The target was a dinitrogenase iron-molybdenum cofactor biosynthesis domain-containing protein from Candidatus Woesearchaeota.

Target sequence: MKKIGICAEGDNLTSIVGQGFGSAKYLCVADVDENKKSIAYSVFIANPGRGNHMAQLALNEGIETLLTGYIGQNPFSMLQGHGIDMYYTPSMSVEDAIHEYLDGKLALLKKAAPNMRGGGGKGRKGYNNP

Starting minibinder: QREREREYYRYRYQFYRYMSRLYREYQRLREGRPAPSGLTRAELLEELRDLYFGDEEPEISDEEFLRELARDLRKAREFFRRRLQ

In silico complex, binder last:
């Protein structure tokens, strides 16, 4: 069994994956069987408020892998520092996201979400030139 | 290779949409209306800053940050509007 976390906008498996880690309403904690590609158990825990609190919740629940939308630098660094693999999940149900993960279809996040700072900042190009 | 460019474009577009949503929620709170996410103004600002700057956050006031964010959101809207025609 592998324990995974999924950001969610609701408290059930048909709910949509949270578009952002810090703003998601729930953390789904699921035990999955990677061989059978099945969900053995799931629970939905209300987000205690902010992204760092959500990251602490994920750590306290002992997840090994996180499925999420956009995640900011602070929570990303915290989870990465604890060896948690993170995967970007576009809009879909929590159940679908788990199966996409089990099928190897989700992209591993190597860095936090892209920044929006304009081109005049500290060396980053703005979104006006993708 | 073209598929990777389209995936990156879509990813950036959805990120812009998400940042715009958080900014609108911040503005709702300033107007005395509740934010759908349930986040406070301070929490929304922290999330917005975390997403906006990445590793290299300069020392700027909330007022300066919000002006820069609003400008960048307008630029992003125009950029994607041209691509969604």
């Amino acid at each position: 069994m592998k324990k995974i976390g999924i950001c969610a906008e609701g408290d059930n498996l048909t709910s949509i994956v949270g578009q952002g880690f810090g703003s998601a309403k729930y953390l789904c904690v699921a035990d999955v069987d990677e061989n059978k590609k099945s969900i053995a158990y799931s629970v939905f825990i209300a987000n205690p408020g902010r992204g760092n609190h959500m990251a602490q919740l994920a750590l306290n629940e002992g997840i090994e892998t996180l499925l999420t939308g956009y995640i900011g630098q602070n929570p990303f660094s915290m989870l990465q520092g604890h060896g948690i693999d993170m995967y970007y999940t576009p809009s879909m149900s929590v159940e679908d996201a788990i199966h996409e993960y089990l099928d190897g279809k989700l992209a591993l996040l190597k860095k936090a979400a892209p920044n929006m700072r304009g081109g005049g900042g500290k060396g980053r190009k703005g979104y006006n030139n993708p | 290779q073209r598929e990777r460019e389209r995936e990156y474009y879509r990813y950036r577009y959805q990120f812009y949409r998400y940042m715009s949503r958080l900014y609108r929620e911040y503005q709702r709170l300033r107007e005395g209306r509740p934010a759908p996410s349930g986040l406070t103004r301070a929490e929304l600002l922290e999330e917005l800053r975390d997403l906006y700057f990445g590793d290299e956050e300069p020392e700027i006031s909330d007022e300066e940050f919000l002006r820069e964010l609003a400008r960048d959101l307008r630029k992003a809207r125009e950029f994607f509007r041209r691509r969604l025609q």

All structures and binding outcomes described here came from prediction, and none was measured.

The first design, M19→W + D72→V, was a far poorer predicted binder than its parent, the starting sequence. Binder M19, on helix 1, had rested against target M116, while D72, on helix 3, had hydrogen-bonded to target Y127. The model could not place the variant reliably. Added bulk or lost polarity might have been responsible, and both swaps were dropped.

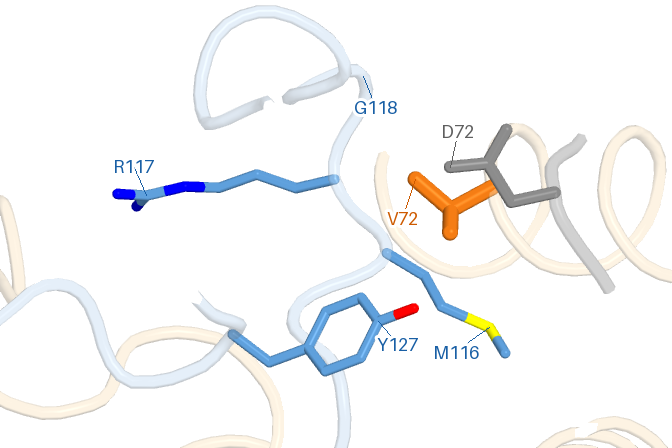
D72→V near target M116, R117 and Y127, with the old side chain gray, the new one orange and target residues blue. Only one of the repeated predictions is pictured each time, with dashes for its possible hydrogen bonds; the description keeps to bonds found in a majority of the models.

G54→H, in the binder loop after helix 2, was predicted to stabilize the complex greatly. Glycine had only grazed target Q73 and N115, whereas histidine lay against N115 and hydrogen-bonded to the backbone of target A113 and P114. Its polar ring probably supplied both surface and a partner for exposed backbone. Binder L51 also reached target I71, and D72 moved from target Y127 to R117. This design became the parent.

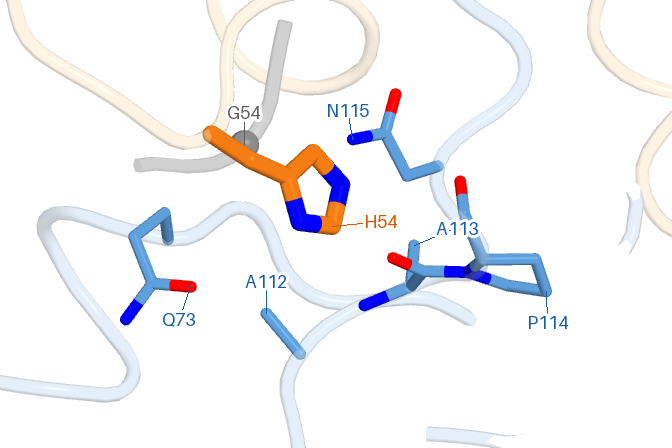
G54→H beside target Q73, A113, P114 and N115.

With R21→A + F53→V, computed binding went down. Alanine gave up the hydrogen bond from helix 1 to target Q19, and valine, on helix 2, scarcely reached target R117, which phenylalanine had covered. The binder shifted, and its M19 and L73 left target M116. Either shortened side chain could have contributed.

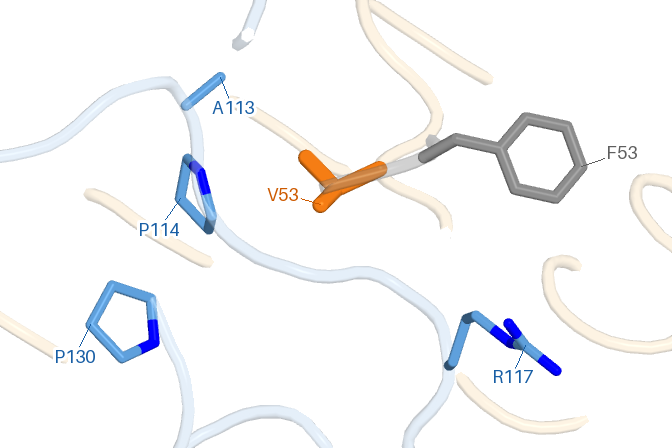
F53→V with target P114 and R117.

Y8→L + L51→I also came out behind in the prediction. On helix 1, position 8 lost its contact with target P130. On helix 2, leucine had sat against target Y70 and I71, but isoleucine merely brushed G72 and A113. Branching nearer the backbone may have spoiled that fit, although the two swaps could not be separated.

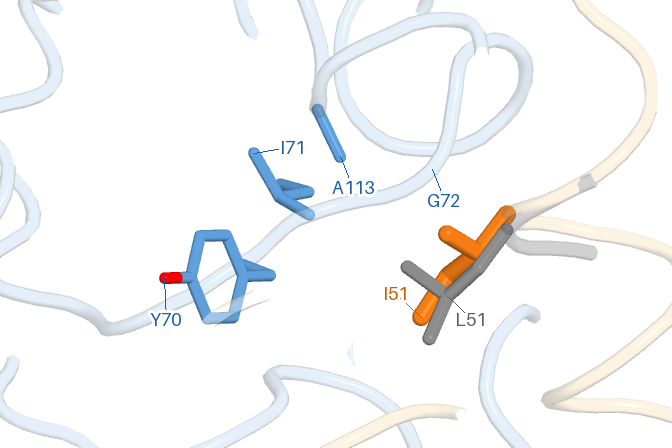
L51→I among target Y70, I71, G72 and A113.

F15→D made the design much less likely to bind, by the model. From helix 1, the phenylalanine had contacted target Y70, A113, P114 and M116, with a backbone hydrogen bond to Y70. Aspartate left the binder without a dependable placement, presumably because a small charged group could not replace a broad ring on this largely nonpolar patch.

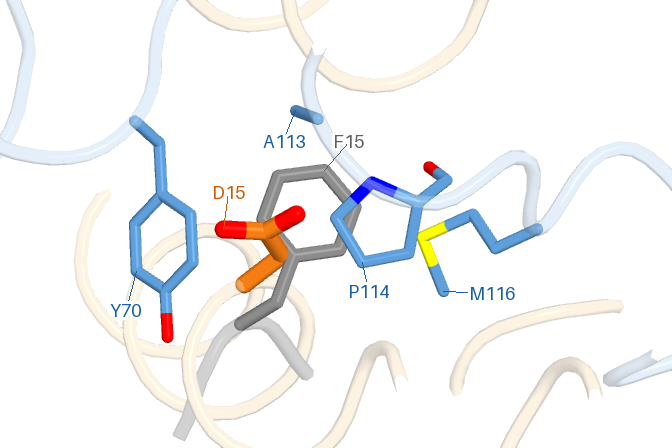
F15→D laid onto the parent's pose, with target Y70, A113, P114 and M116.

D50→E + F80→Y gave a better predicted binder. On helix 2, aspartate had hardly met target G72 and Q73, while the longer glutamate reached P75. On helix 3, tyrosine lost phenylalanine's contact with target Y127, as did neighboring binder A76. The extra reach was a plausible source of the gain, but neither swap was tried alone. Both joined H54 in the new parent.

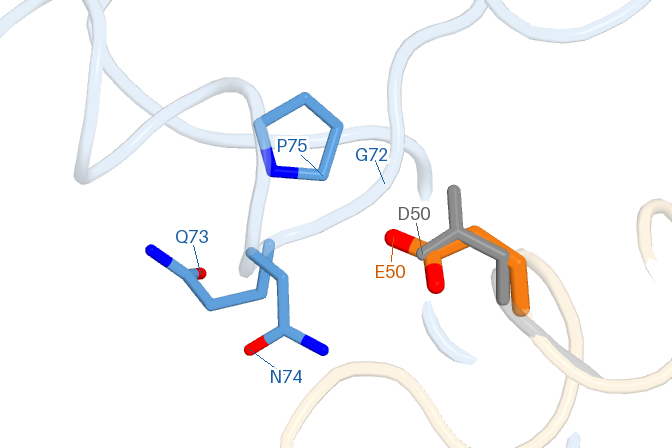
D50→E beside target G72, Q73, N74 and P75.

Computed binding fell with F53→M. Methionine still lay against target R117, and binder E57 gained a contact there, so the contacts alone did not explain the decline. A flat aromatic ring may suit arginine's positively charged group better than a flexible chain does, which would also fit the earlier valine design.

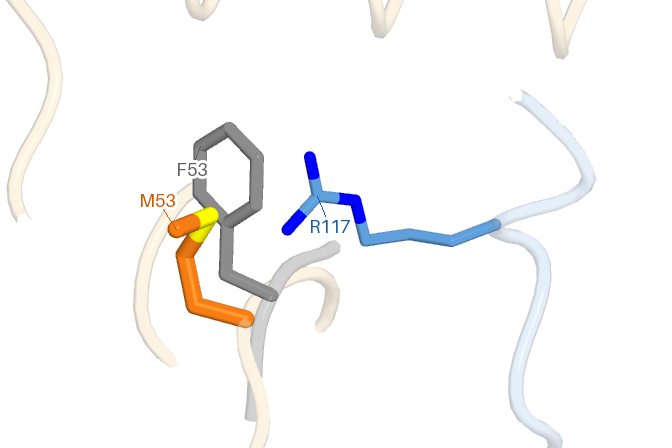
F53→M against target R117.

Y18→M was predicted to destabilize the complex. Methionine kept this helix 1 position in touch with target Q19 and Y70, but lost the contact with G20 and the hydrogen bond to S23. The site appeared to use both tyrosine's ring and its hydroxyl.

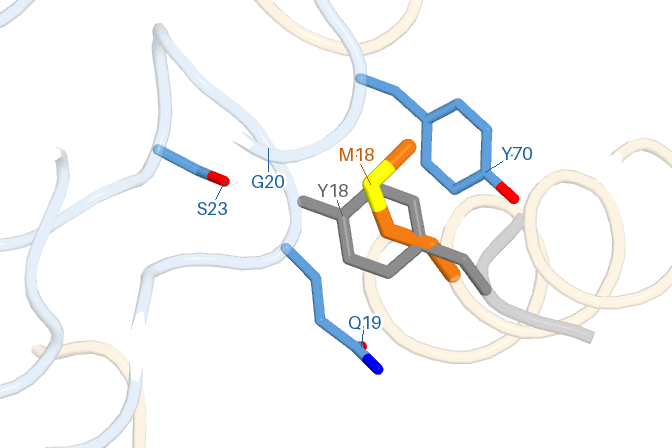
Y18→M with target Q19, G20, S23 and Y70.

L69→P came out far behind its parent in the prediction, although the leucine had made only marginal contact with target M116. Proline lacks the backbone NH that a helix needs and probably distorted helix 3. The effects spread: binder F15 left target M116 and L51 left Y70 and I71, which new contacts from binder Y16 and Y52 did not offset.

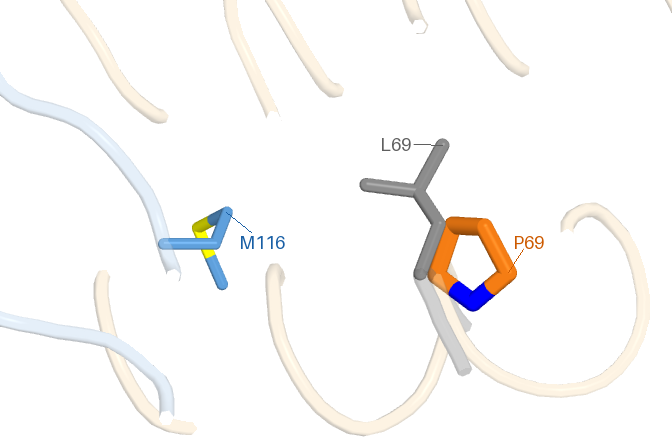
L69→P near target M116.

The model rated E47→Y less likely to bind. Like the glutamate on helix 2, tyrosine lay against target G22 and S23, and it added a hydrogen bond to the G22 backbone. These contacts did not account for the outcome, and showed that an extra hydrogen bond need not improve a prediction.

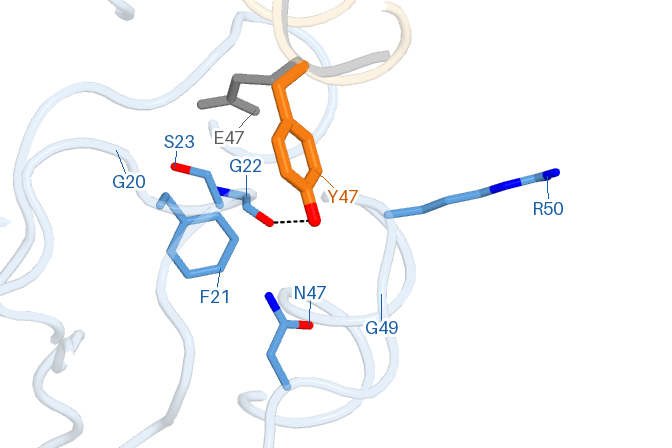
E47→Y near target G22, S23 and R50.

For E47→G + H54→F, computed binding dropped sharply. Glycine, a poor helix former, all but abandoned target G22 and S23. Phenylalanine could not reproduce histidine's hydrogen bonds and settled instead against target Y70, I71, G72 and A113. The binder moved, breaking the hydrogen bonds from its Y11 to target Y70 and from its Y18 to target S23. The share of each swap remained unknown.

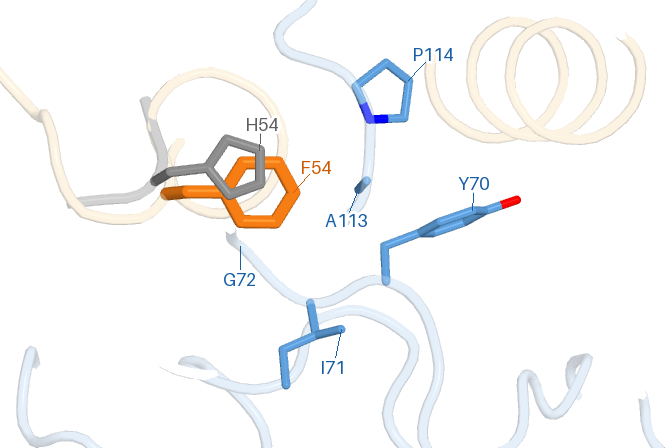
H54→F with target Y70, I71, G72 and A113, the old binder laid onto the new pose.

E47→I yielded a poorer predicted binder. Isoleucine contacted target Q19 in place of G22 and S23, while binder S37, E46 and L51 lost contacts with target K25, R50 and I71, respectively. Every replacement at binder position 47 had removed a negative charge, suggesting that an acid suited this region near target R50, though no salt bridge from E47 was seen.

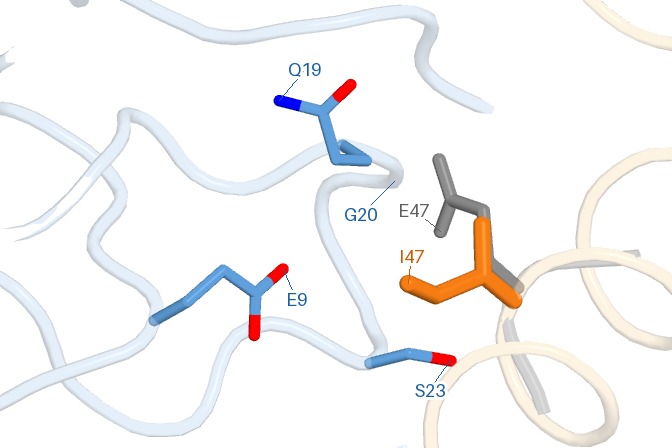
E47→I near target Q19, G20 and S23, the old binder laid onto the new pose.

H54→G + R83→L was predicted to destabilize the complex severely. Restoring glycine removed the hydrogen bonds to target A113 and P114, and binder L51 left target Y70 and I71. Binder E50 gained hydrogen bonds to target Q73 and N74, evidently too little to compensate. R83, on helix 3, had only skimmed target Y127, and leucine made no lasting contact. Given the earlier result for G54→H alone, losing histidine was the likelier cause.

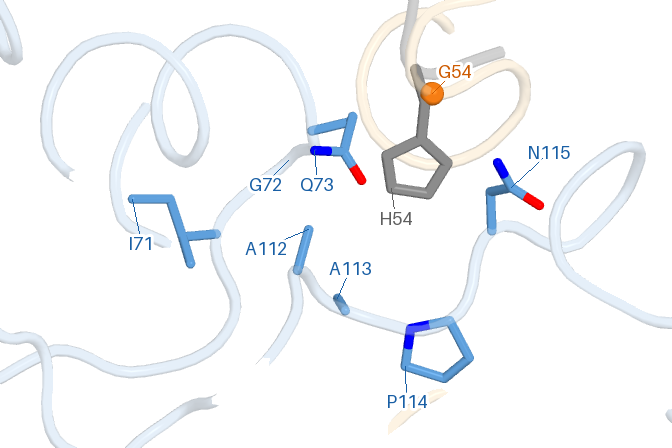
H54→G with target Q73, A113, P114 and N115.

D72→H left computed binding essentially unchanged, and the parent was kept. Aspartate had contacted target R117 and hydrogen-bonded to the G118 backbone. Histidine stayed against R117 but met M116 and bonded to its backbone instead. One polar anchor on this target loop seemed able to substitute for another.

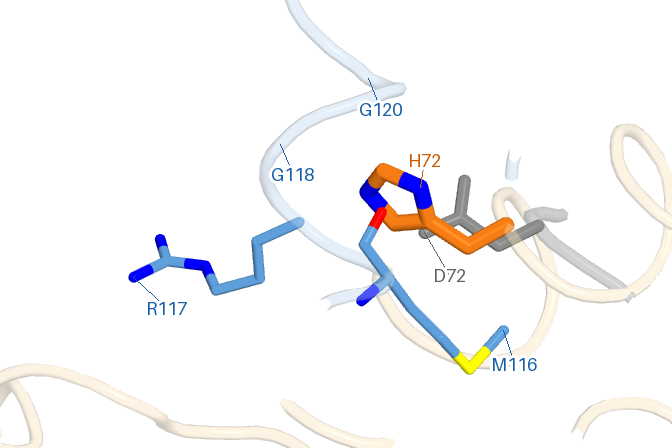
D72→H beside target M116, R117 and G118.

Q14→M + F53→Q produced a much poorer predicted binder. Position 14, on helix 1, remained only faintly in touch with target Y70, while glutamine at 53 lost most of the contact with target R117. Binder E57 formed a salt bridge to that arginine, but Y11 lost its hydrogen bond to target Y70. The result was consistent with a preference for a ring at 53, without excluding an effect of M14.

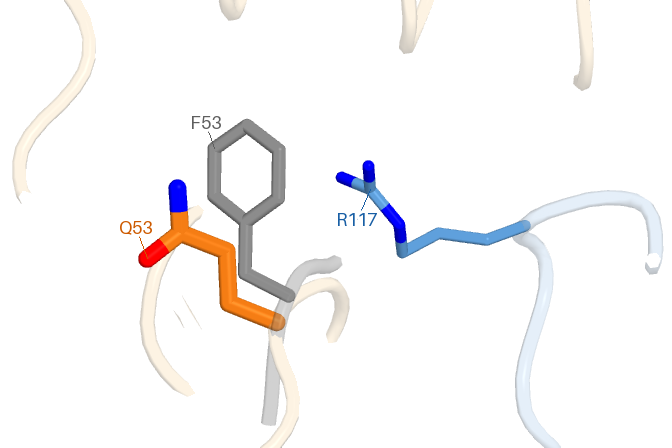
F53→Q near target R117.

By the model, E50→K + E68→S was far less likely to bind, and no credible arrangement of the complex emerged. Binder E50 had rested on target P75, and E68, on helix 3, had formed a salt bridge with target R117. Together the swaps removed that bridge and made the binder more positive, a probable liability opposite the target's R50 and R117.

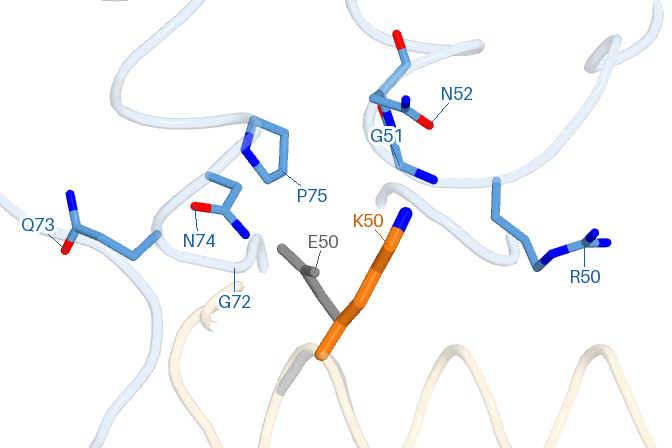
E50→K laid onto the parent's pose, with target R50, Q73, N74 and P75.

F15→I sent computed binding steeply down. As with aspartate, the binder could not be positioned with confidence once the ring facing target Y70, A113, P114 and M116 was gone. Because isoleucine is itself nonpolar, the site probably required phenylalanine's size and flat shape as well as its hydrophobicity.

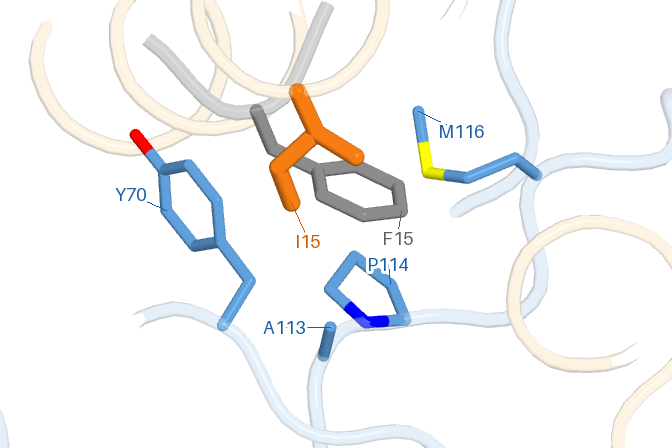
F15→I among target Y70, A113, P114 and M116.

H54→D came out behind in the prediction. Aspartate hydrogen-bonded to target N115, but lost histidine's contact with Q73 and its bonds to the A113 and P114 backbone. A short carboxylate cannot donate a hydrogen bond to a backbone carbonyl. Alongside the glycine and phenylalanine designs, this suggested that the site favored a ring able to act as a donor.

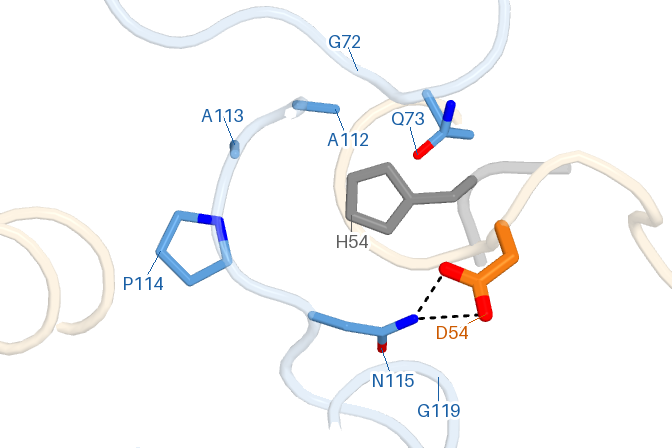
H54→D with target Q73, A113, P114 and N115.

The best design overall carried D50→E + G54→H + F80→Y. It was a far better predicted binder than the starting sequence, and its interface was modelled with confidence.

Final sequence: QREREREYYRYRYQFYRYMSRLYREYQRLREGRPAPSGLTRAELLEELRELYFHDEEPEISDEEFLRELARDLRKAREFYRRRLQ

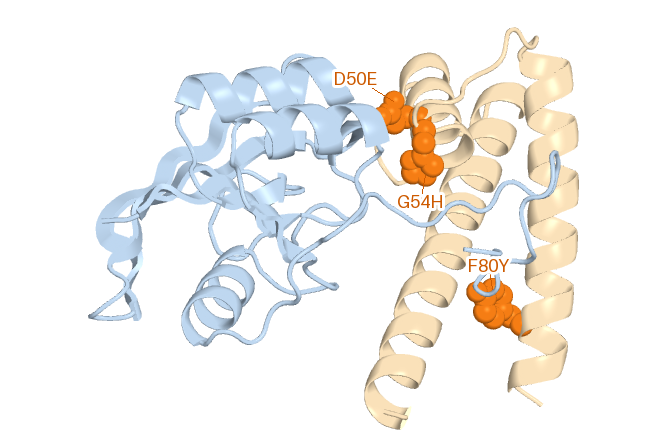
The whole final complex, with the target pale blue, the binder pale orange and side chains differing from the start as orange spheres.

Against this target, the predictions favored aromatic side chains on helix 1: F15 on the patch formed by target Y70, A113, P114 and M116, and Y18 with its hydrogen bond to target S23. Binder Y11, which was never varied, also lay against target Y70. Position 54 did best with histidine, bonded to the target's A113 and P114 backbone, and position 53 with phenylalanine against target R117. Glutamate was preferred at binder position 47, while 72 accepted either aspartate or histidine. Paired swaps gave weaker support for binder L51 against target Y70 and I71, E50 against target P75, and E68 opposite target R117. The predictions argued against replacing the rings at binder positions 15, 18 and 53 with nonaromatic side chains, removing the hydrogen-bond donor at 54, stripping acids from the binding face, or putting proline within helix 3.